# Mutating a minibinder against a metal dependent phosphohydrolase

The target is a metal dependent phosphohydrolase from Chromatiaceae.

Target sequence: MLHAAHTTIKSVATARSRSYIHQRVTMNDMKLNMQDIARSGHVTRWHSVRCARSQTLAEHHYLVTMIARELMIRILGDELPAETRLQALEYALTHDAPELLTGDLPSPLKHRIAEITGANDPLVRIEREIAPEIAARKSALEGSALALIIKLADLMDGCLFIHEEGIGRHAALVAQKSEAALRQKTEEAQKTFSHLDWSPVMELYSQMRGESGADNRLLFERAQPTG

Starting binder sequence: SPPAEKRRLMVARMEDLLAKVKAKYKELKDSGDLDDEKEATYKKLKADIEAFFKKADAMGDDDDLNALFRIWLILDVAAHSFLA

The predicted pose of the binder on its target:
């Protein structure tokens, strides 16, 4: 059969070559690329909560990074080692990038999946396959004071968004629960890292909500009267 | 003094981390998952943590903690990276 199929052997080799090419392309195509990043401005969050507008992944990443940067300064000081600061901010900036491919997965669902599956959480595996560099950044920080700061920034961004944009009774409940989660995580941080002062978390949150009396300013001129 | 207490808490946290790092090293060694890179990382991390303890021990009760705290931050991240 194989020997008498000289022409058939050539056809089989061509088919095997296509299979090898497909296999390599499939593995590379599983990973996030810059075309995926370009969609950060239109992939959105908060699908289970009524909001006046959608929050994009780009908006979320930017705000979490800026909040984390400010919290790092207020909690850890302004003379952090540059490499440590870069590591934290690169993770904050990209932490939800796998959602460019998976879509927004609500936190309660993610937590329930982790509870059910334990060490074999399929979402963790999928994220490692899609974005191995991001997964490595997360793992390298997990448990550290920096990871906790980024988690608090993530919660704070959520609180700020739902407070400003949430609509109706369910959104109001989510806003209340989100703020309680931020306070609780801050208390846990204070117990875990008792040599640090975590009071800046709620202070920054209050400031960004516009609850301080000094926050209502416009650039050098009054706001134009409406109409 | 507040600086001495903050130093004590930093040291206590790093003692806990070193114990976890040593346990992870033993786990990797016993399971055959310890390659040359991980071994070198462990040795440097352990040595750096031990140097941190010596520096903390040498400080007076009211000495400025900024330099020690920066070392602590680097080691906190490095230890957790090894544990991952």

All structures and outcomes here are computed predictions, untested by experiment.

## Step 1: S81D

Q: The starting binder has no reliable pose, so S81, on its third helix, has no assignable partner. Is S81D likely to make the binder stickier toward the target?

A: No, it is predicted to be less sticky. The variant cannot be placed reliably either, so contacts offer no explanation. The start remains our working design.

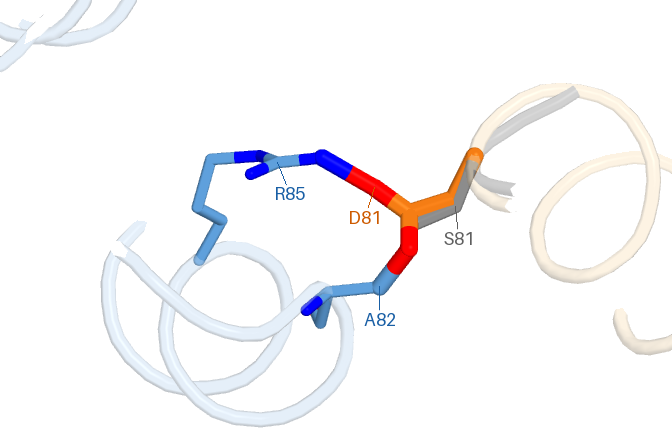
S81D near target A82 and R85, with the old binder laid onto the new pose, the old side chain gray, the new one orange and target residues blue. These views use one predicted model apiece and draw its polar contacts as dashes; a bond that most other predictions lack is treated as absent in the text.

## Step 2: N66K

Q: Binder N66, earlier on the third helix, also has no assignable partner. Does N66K make the association less stable?

A: No, the predicted association becomes far more stable. A credible pose appears, with K66 against target E79. A long, positive side chain plausibly suits this acidic loop residue. N66K joins the working design.

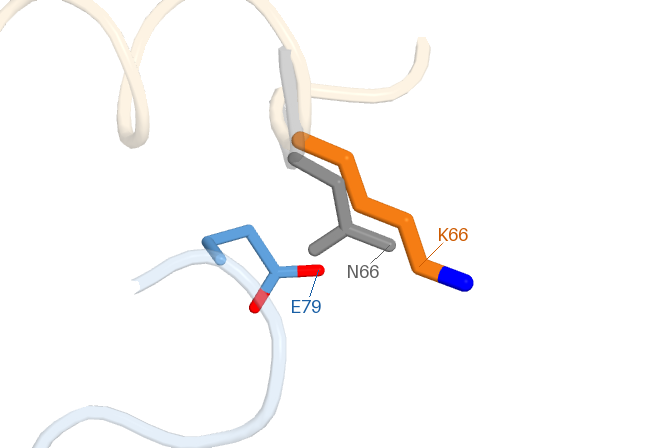
N66K beside target E79.

## Step 3: R70A

Q: One turn along, binder R70 hydrogen-bonds to the backbone of target E79 and rests against target P81. Can R70A be regarded as beneficial for engaging the target?

A: No, it is predicted to be highly detrimental. A70 still touches P81 but loses the hydrogen bond. Binder F69 leaves target E79, and binder L73 shifts from target E79 and L80 to T84 and L146. A new salt bridge between binder K66 and E79 apparently cannot compensate. We keep R70.

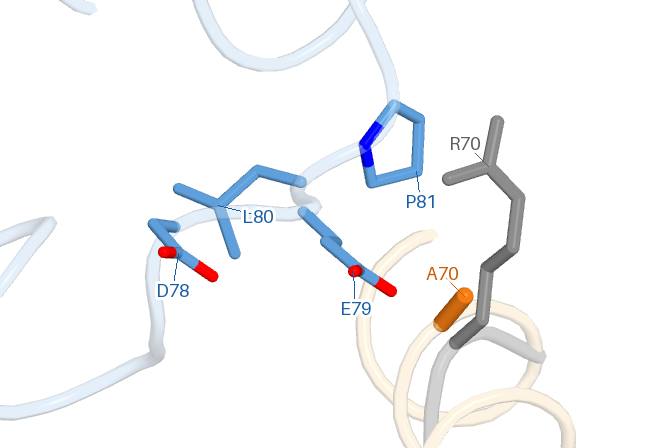
R70A with target D78, E79, L80 and P81.

## Step 4: R70H

Q: R70H puts a polar ring where arginine meets target E79 and P81. Does this variant bind less or more avidly than the working design?

A: Less avidly, by prediction. H70 keeps the backbone hydrogen bond and touches target L80 and P81, while binder V77 gains target L146. However, binder K66, F69 and L73 rearrange much as with alanine, suggesting that histidine seats the helix differently. R70 stays.

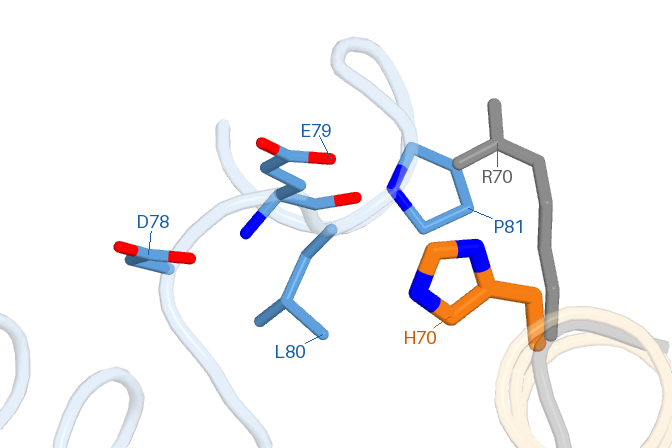
R70H beside target residues D78 to P81.

## Step 5: R70S

Q: R70S offers a small hydroxyl in place of the same arginine at target E79 and P81. Does it improve binding, or is it a liability?

A: It is a predicted liability, and we set it aside. S70 touches E79 and bonds to its backbone, but no longer reaches P81. The hydrogen bond alone seems insufficient to replace arginine.

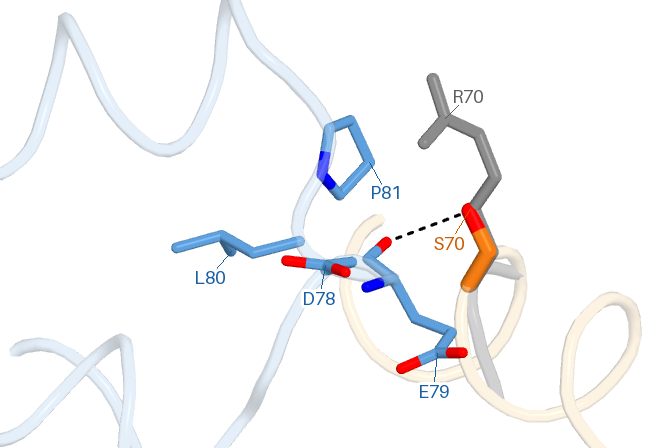
R70S with target D78, E79, L80 and P81.

## Step 6: M10N

Q: On the binder's first helix, M10 lies against H195 in a target loop. Is M10N likely to make the binder stickier?

A: No, it is predicted to be far less sticky, and its pose becomes uncertain. Short, polar asparagine probably cannot cover the histidine ring as flexible, nonpolar methionine does. We retain M10.

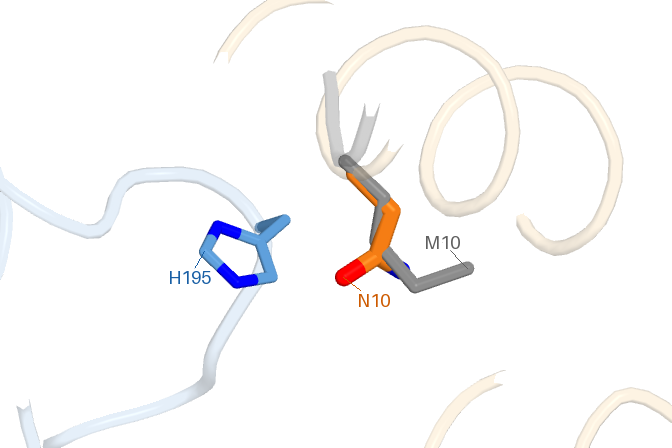
M10N near target H195.

## Step 7: V77L

Q: V77, on the binder's third helix, touches target L141. Does V77L make the association less stable?

A: Yes, the modelled association becomes much less stable. L77 keeps L141 and adds target T84, but binder W72 loses target A145. The larger side chain may push the neighboring surfaces apart, so an added contact need not mean a better fit. V77 stays.

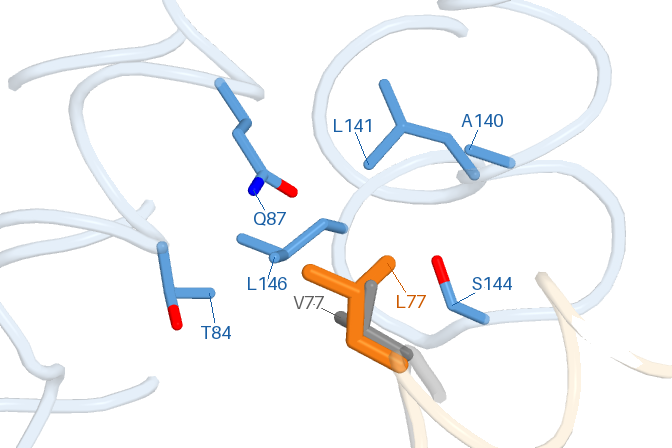
V77L among target T84, Q87, A140, L141, S144 and L146.

## Step 8: S81V

Q: In the working design, binder S81 sits against target A140. Can S81V be regarded as beneficial for engagement?

A: No, the prediction is strongly detrimental, with no dependable pose. Branched valine may fit poorly here. Aspartate also fared worse, though in the starting design, which is consistent with a preference for a small residue. We keep S81.

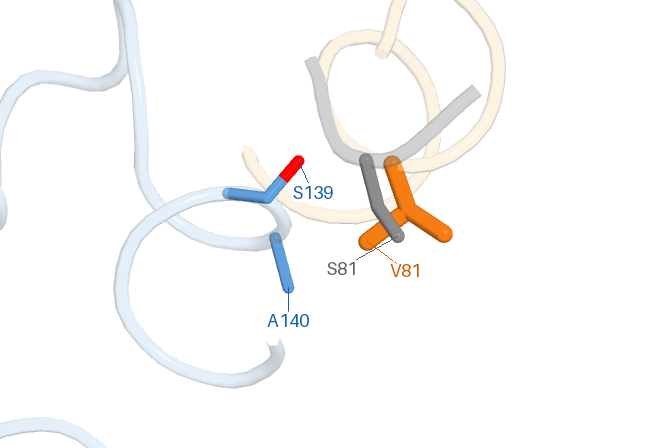
S81V beside target S139 and A140.

## Step 9: K66F

Q: Binder K66 lies against target E79. Does the K66F variant bind less or more avidly than the working design?

A: Far less avidly, according to the prediction. As with asparagine here, the binder cannot be placed with confidence. Both residues are uncharged, which suggests that lysine's charge matters near E79. K66 remains.

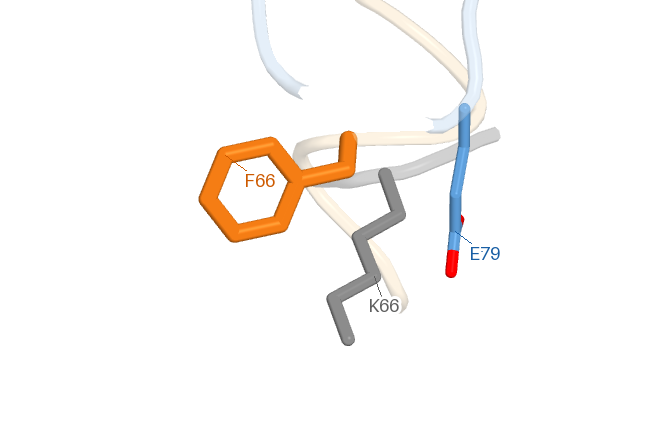
K66F near target E79.

## Step 10: M10Q

Q: M10Q replaces the binder methionine on target H195 with an amide of similar length. Does it improve binding, or is it a liability?

A: It is a large predicted liability. Q10 still reaches H195, but binder W72 loses target A145. Since both amides fare badly, nonpolar character seems to matter beyond length alone. We keep M10.

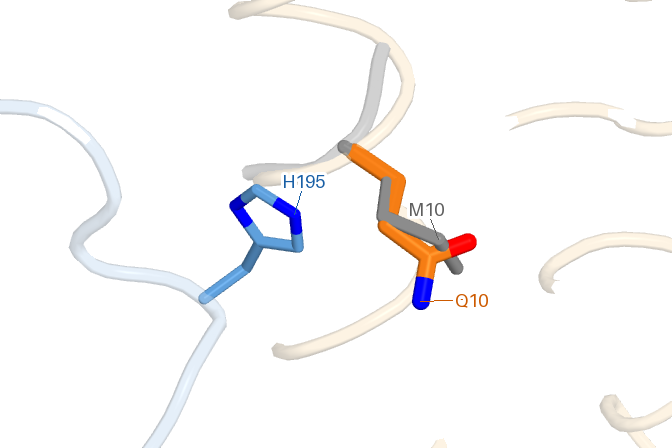
M10Q beside target H195.

## Step 11: A84N

Q: A84, in the loop that ends the binder, touches target S139. Is A84N likely to make the binder stickier?

A: Yes, it is predicted to be stickier. N84 keeps that contact and hydrogen-bonds to the backbones of target S139 and E142. Its amide probably secures the binder's tip in a way that a methyl group cannot. A84N joins N66K in the working design.

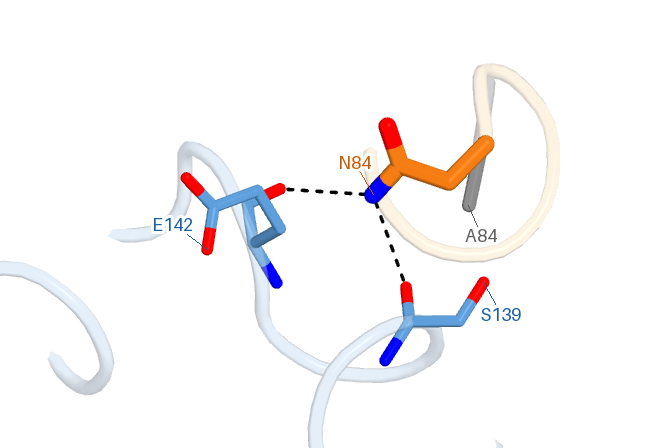
A84N with target S139 and E142.

## Step 12: R70N

Q: In the updated working design, binder R70 rests against target E79 and P81. Does R70N make the association less stable?

A: Yes, the computed association becomes less stable. N70 bonds to the E79 backbone and touches P81, and binder K66 forms a salt bridge with E79. Yet binder F69 and L73 lose E79, and L73 trades target L80 for T84. Again, a shorter, neutral side chain seems a poor substitute, and R70 stays.

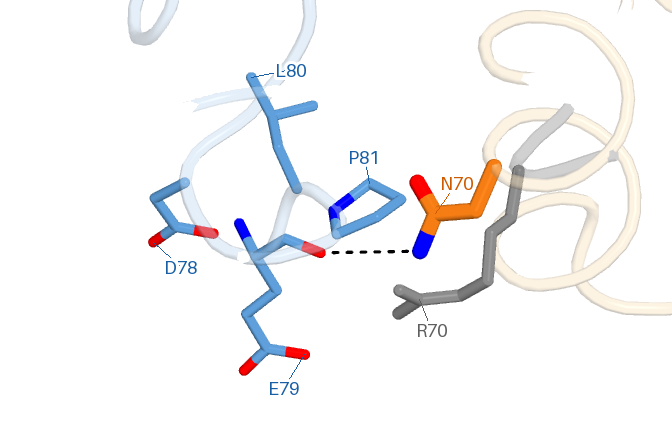
R70N beside target residues D78 to P81.

## Step 13: K6Q

Q: K6, on the binder's first helix, only grazes target H195. Can K6Q be regarded as beneficial for engagement?

A: No, it is predicted to be very detrimental, even though Q6 gains a hydrogen bond to the H195 backbone. The contacts do not explain this result. We retain K6.

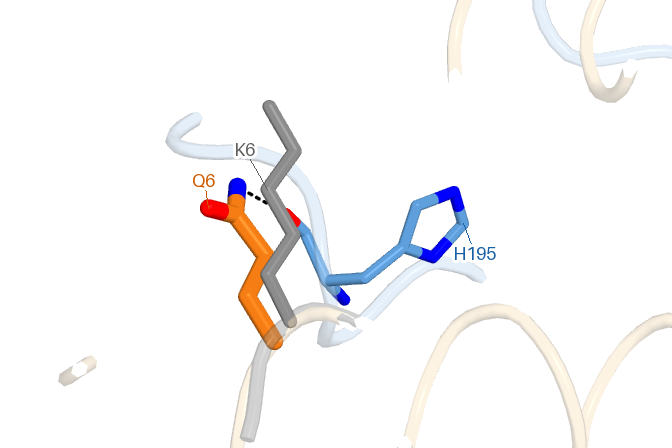
K6Q near target H195.

## Step 14: R70S

Q: R70S returns, now with N84 present, replacing the binder arginine that lies on target E79 and P81. Does this variant bind less or more avidly than the working design?

A: Less avidly, as modelled. This time S70 merely brushes both residues, and binder L73 loses E79. Every replacement tried here falls short, with or without a hydrogen bond, pointing to arginine's reach or charge. We keep R70.

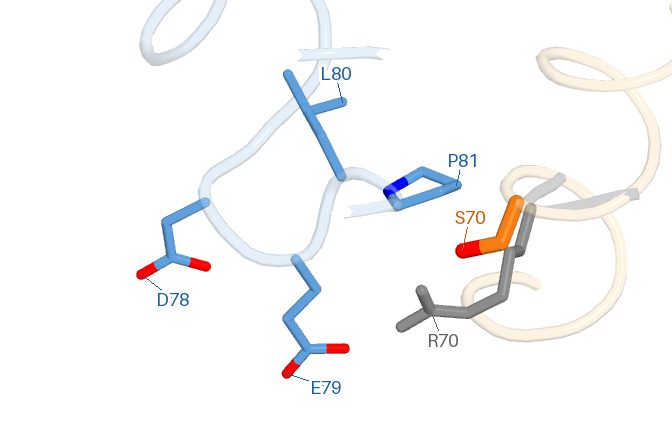
R70S with target residues D78 to P81.

## Step 15: D76L

Q: D76, on the binder's third helix, touches target S144 and hydrogen-bonds to the backbone of target A145. Does D76L improve binding, or is it a liability?

A: It is a severe predicted liability, leaving no trustworthy pose. Leucine's side chain cannot accept a hydrogen bond, so it probably leaves the A145 backbone NH without a partner. D76 stays.

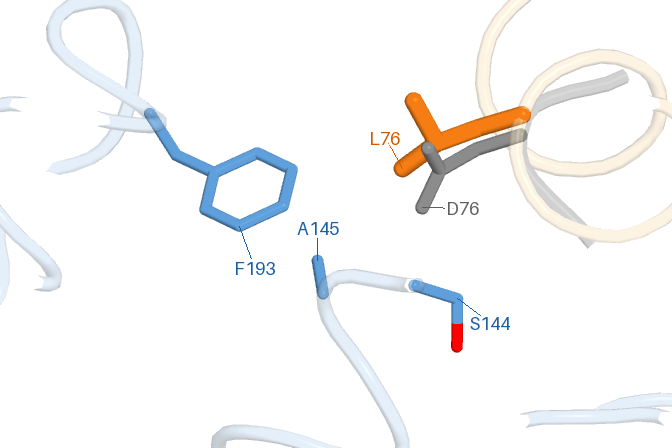
D76L near target S144, A145 and F193, with the variant laid onto the earlier design's pose.

## Step 16: R13Y

Q: R13, on the binder's first helix, leans on target F193. Is R13Y likely to make the binder stickier?

A: Yes, we expect it to be stickier. Y13 has the same partner, so the contacts alone do not explain the gain, but an aromatic ring may suit phenylalanine better than a charged chain does. R13Y enters the working design alongside N66K+A84N.

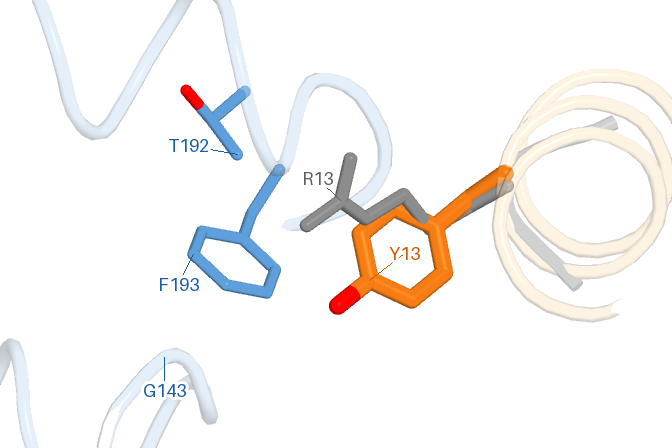
R13Y with target G143, T192 and F193.

## Step 17: D76R

Q: D76R reverses the binder's charge where aspartate meets target S144 and the A145 backbone. Does it make the association less stable?

A: Yes, the predicted association is far less stable, and the pose is unresolved. Arginine's side chain donates hydrogen bonds but, like leucine's, cannot accept one. Both results suggest that this site needs a compact acceptor. We keep D76.

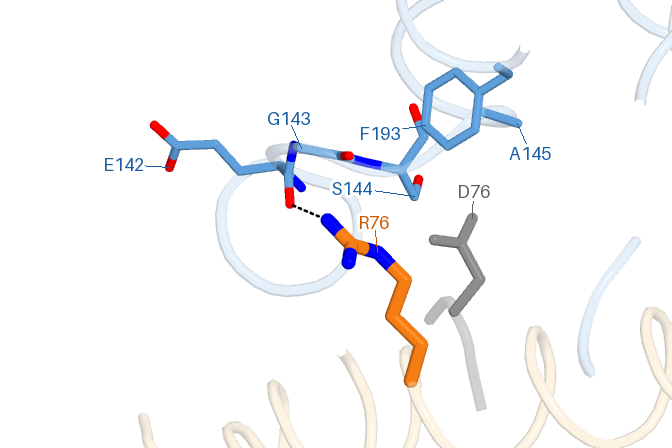
D76R among target E142, G143, S144, A145 and F193.

## Step 18: L73E

Q: L73, midway along the binder's third helix, nestles against target L76, E79 and L80. Can L73E be regarded as beneficial for engagement?

A: No, it is predicted to be detrimental. E73 retains only target L80, while binder K66 and F69 both lose target E79. A negative charge probably sits poorly beside two leucines and another glutamate. L73 stays.

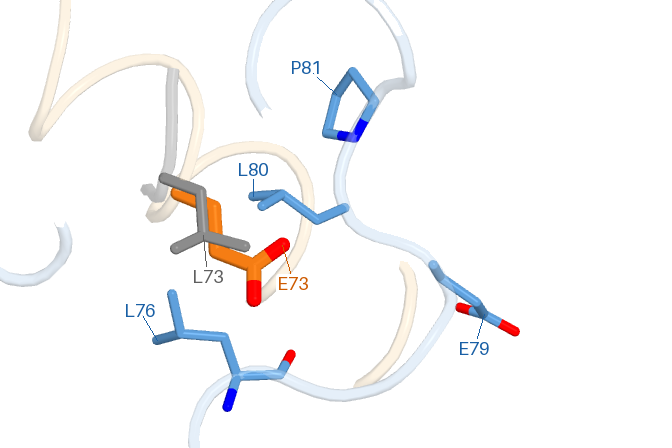
L73E with target L76, E79, L80 and P81.

## What this target wants from a binder

The best design overall is R13Y+N66K+A84N. It ranks far above the start and has a confidently predicted interface.

Its sequence: SPPAEKRRLMVAYMEDLLAKVKAKYKELKDSGDLDDEKEATYKKLKADIEAFFKKADAMGDDDDLKALFRIWLILDVAAHSFLN

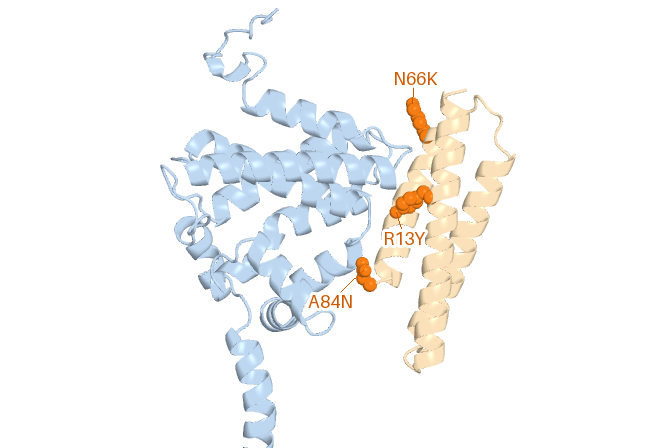
The whole final complex, with the target pale blue, the binder pale orange and the R13Y+N66K+A84N side chains as orange spheres.

The binder's third helix carries most of the modelled interface. The predictions favor long, positive side chains, K66 and R70, at the target's E79 to P81 loop. They also favor nonpolar L73 against target L76 and L80, and compact V77 against target L141. Binder F69, W72, I74 and H80 add contacts, though no step varies them.

Along the target's S139 to A145 stretch, the predictions favor short polar side chains that bond to backbone, namely binder D76 and N84, with a small residue at binder position 81. On the first helix, they favor aromatic Y13 against target F193, and nonpolar M10 together with K6 beside target H195.

They argue against shortening binder R70, removing the lysines at 6 and 66, putting amides at 10 or an acid at 73, enlarging 77 or 81, and giving up the acceptor at 76. An extra hydrogen bond or salt bridge does not ensure a predicted gain, especially when the surrounding packing is lost.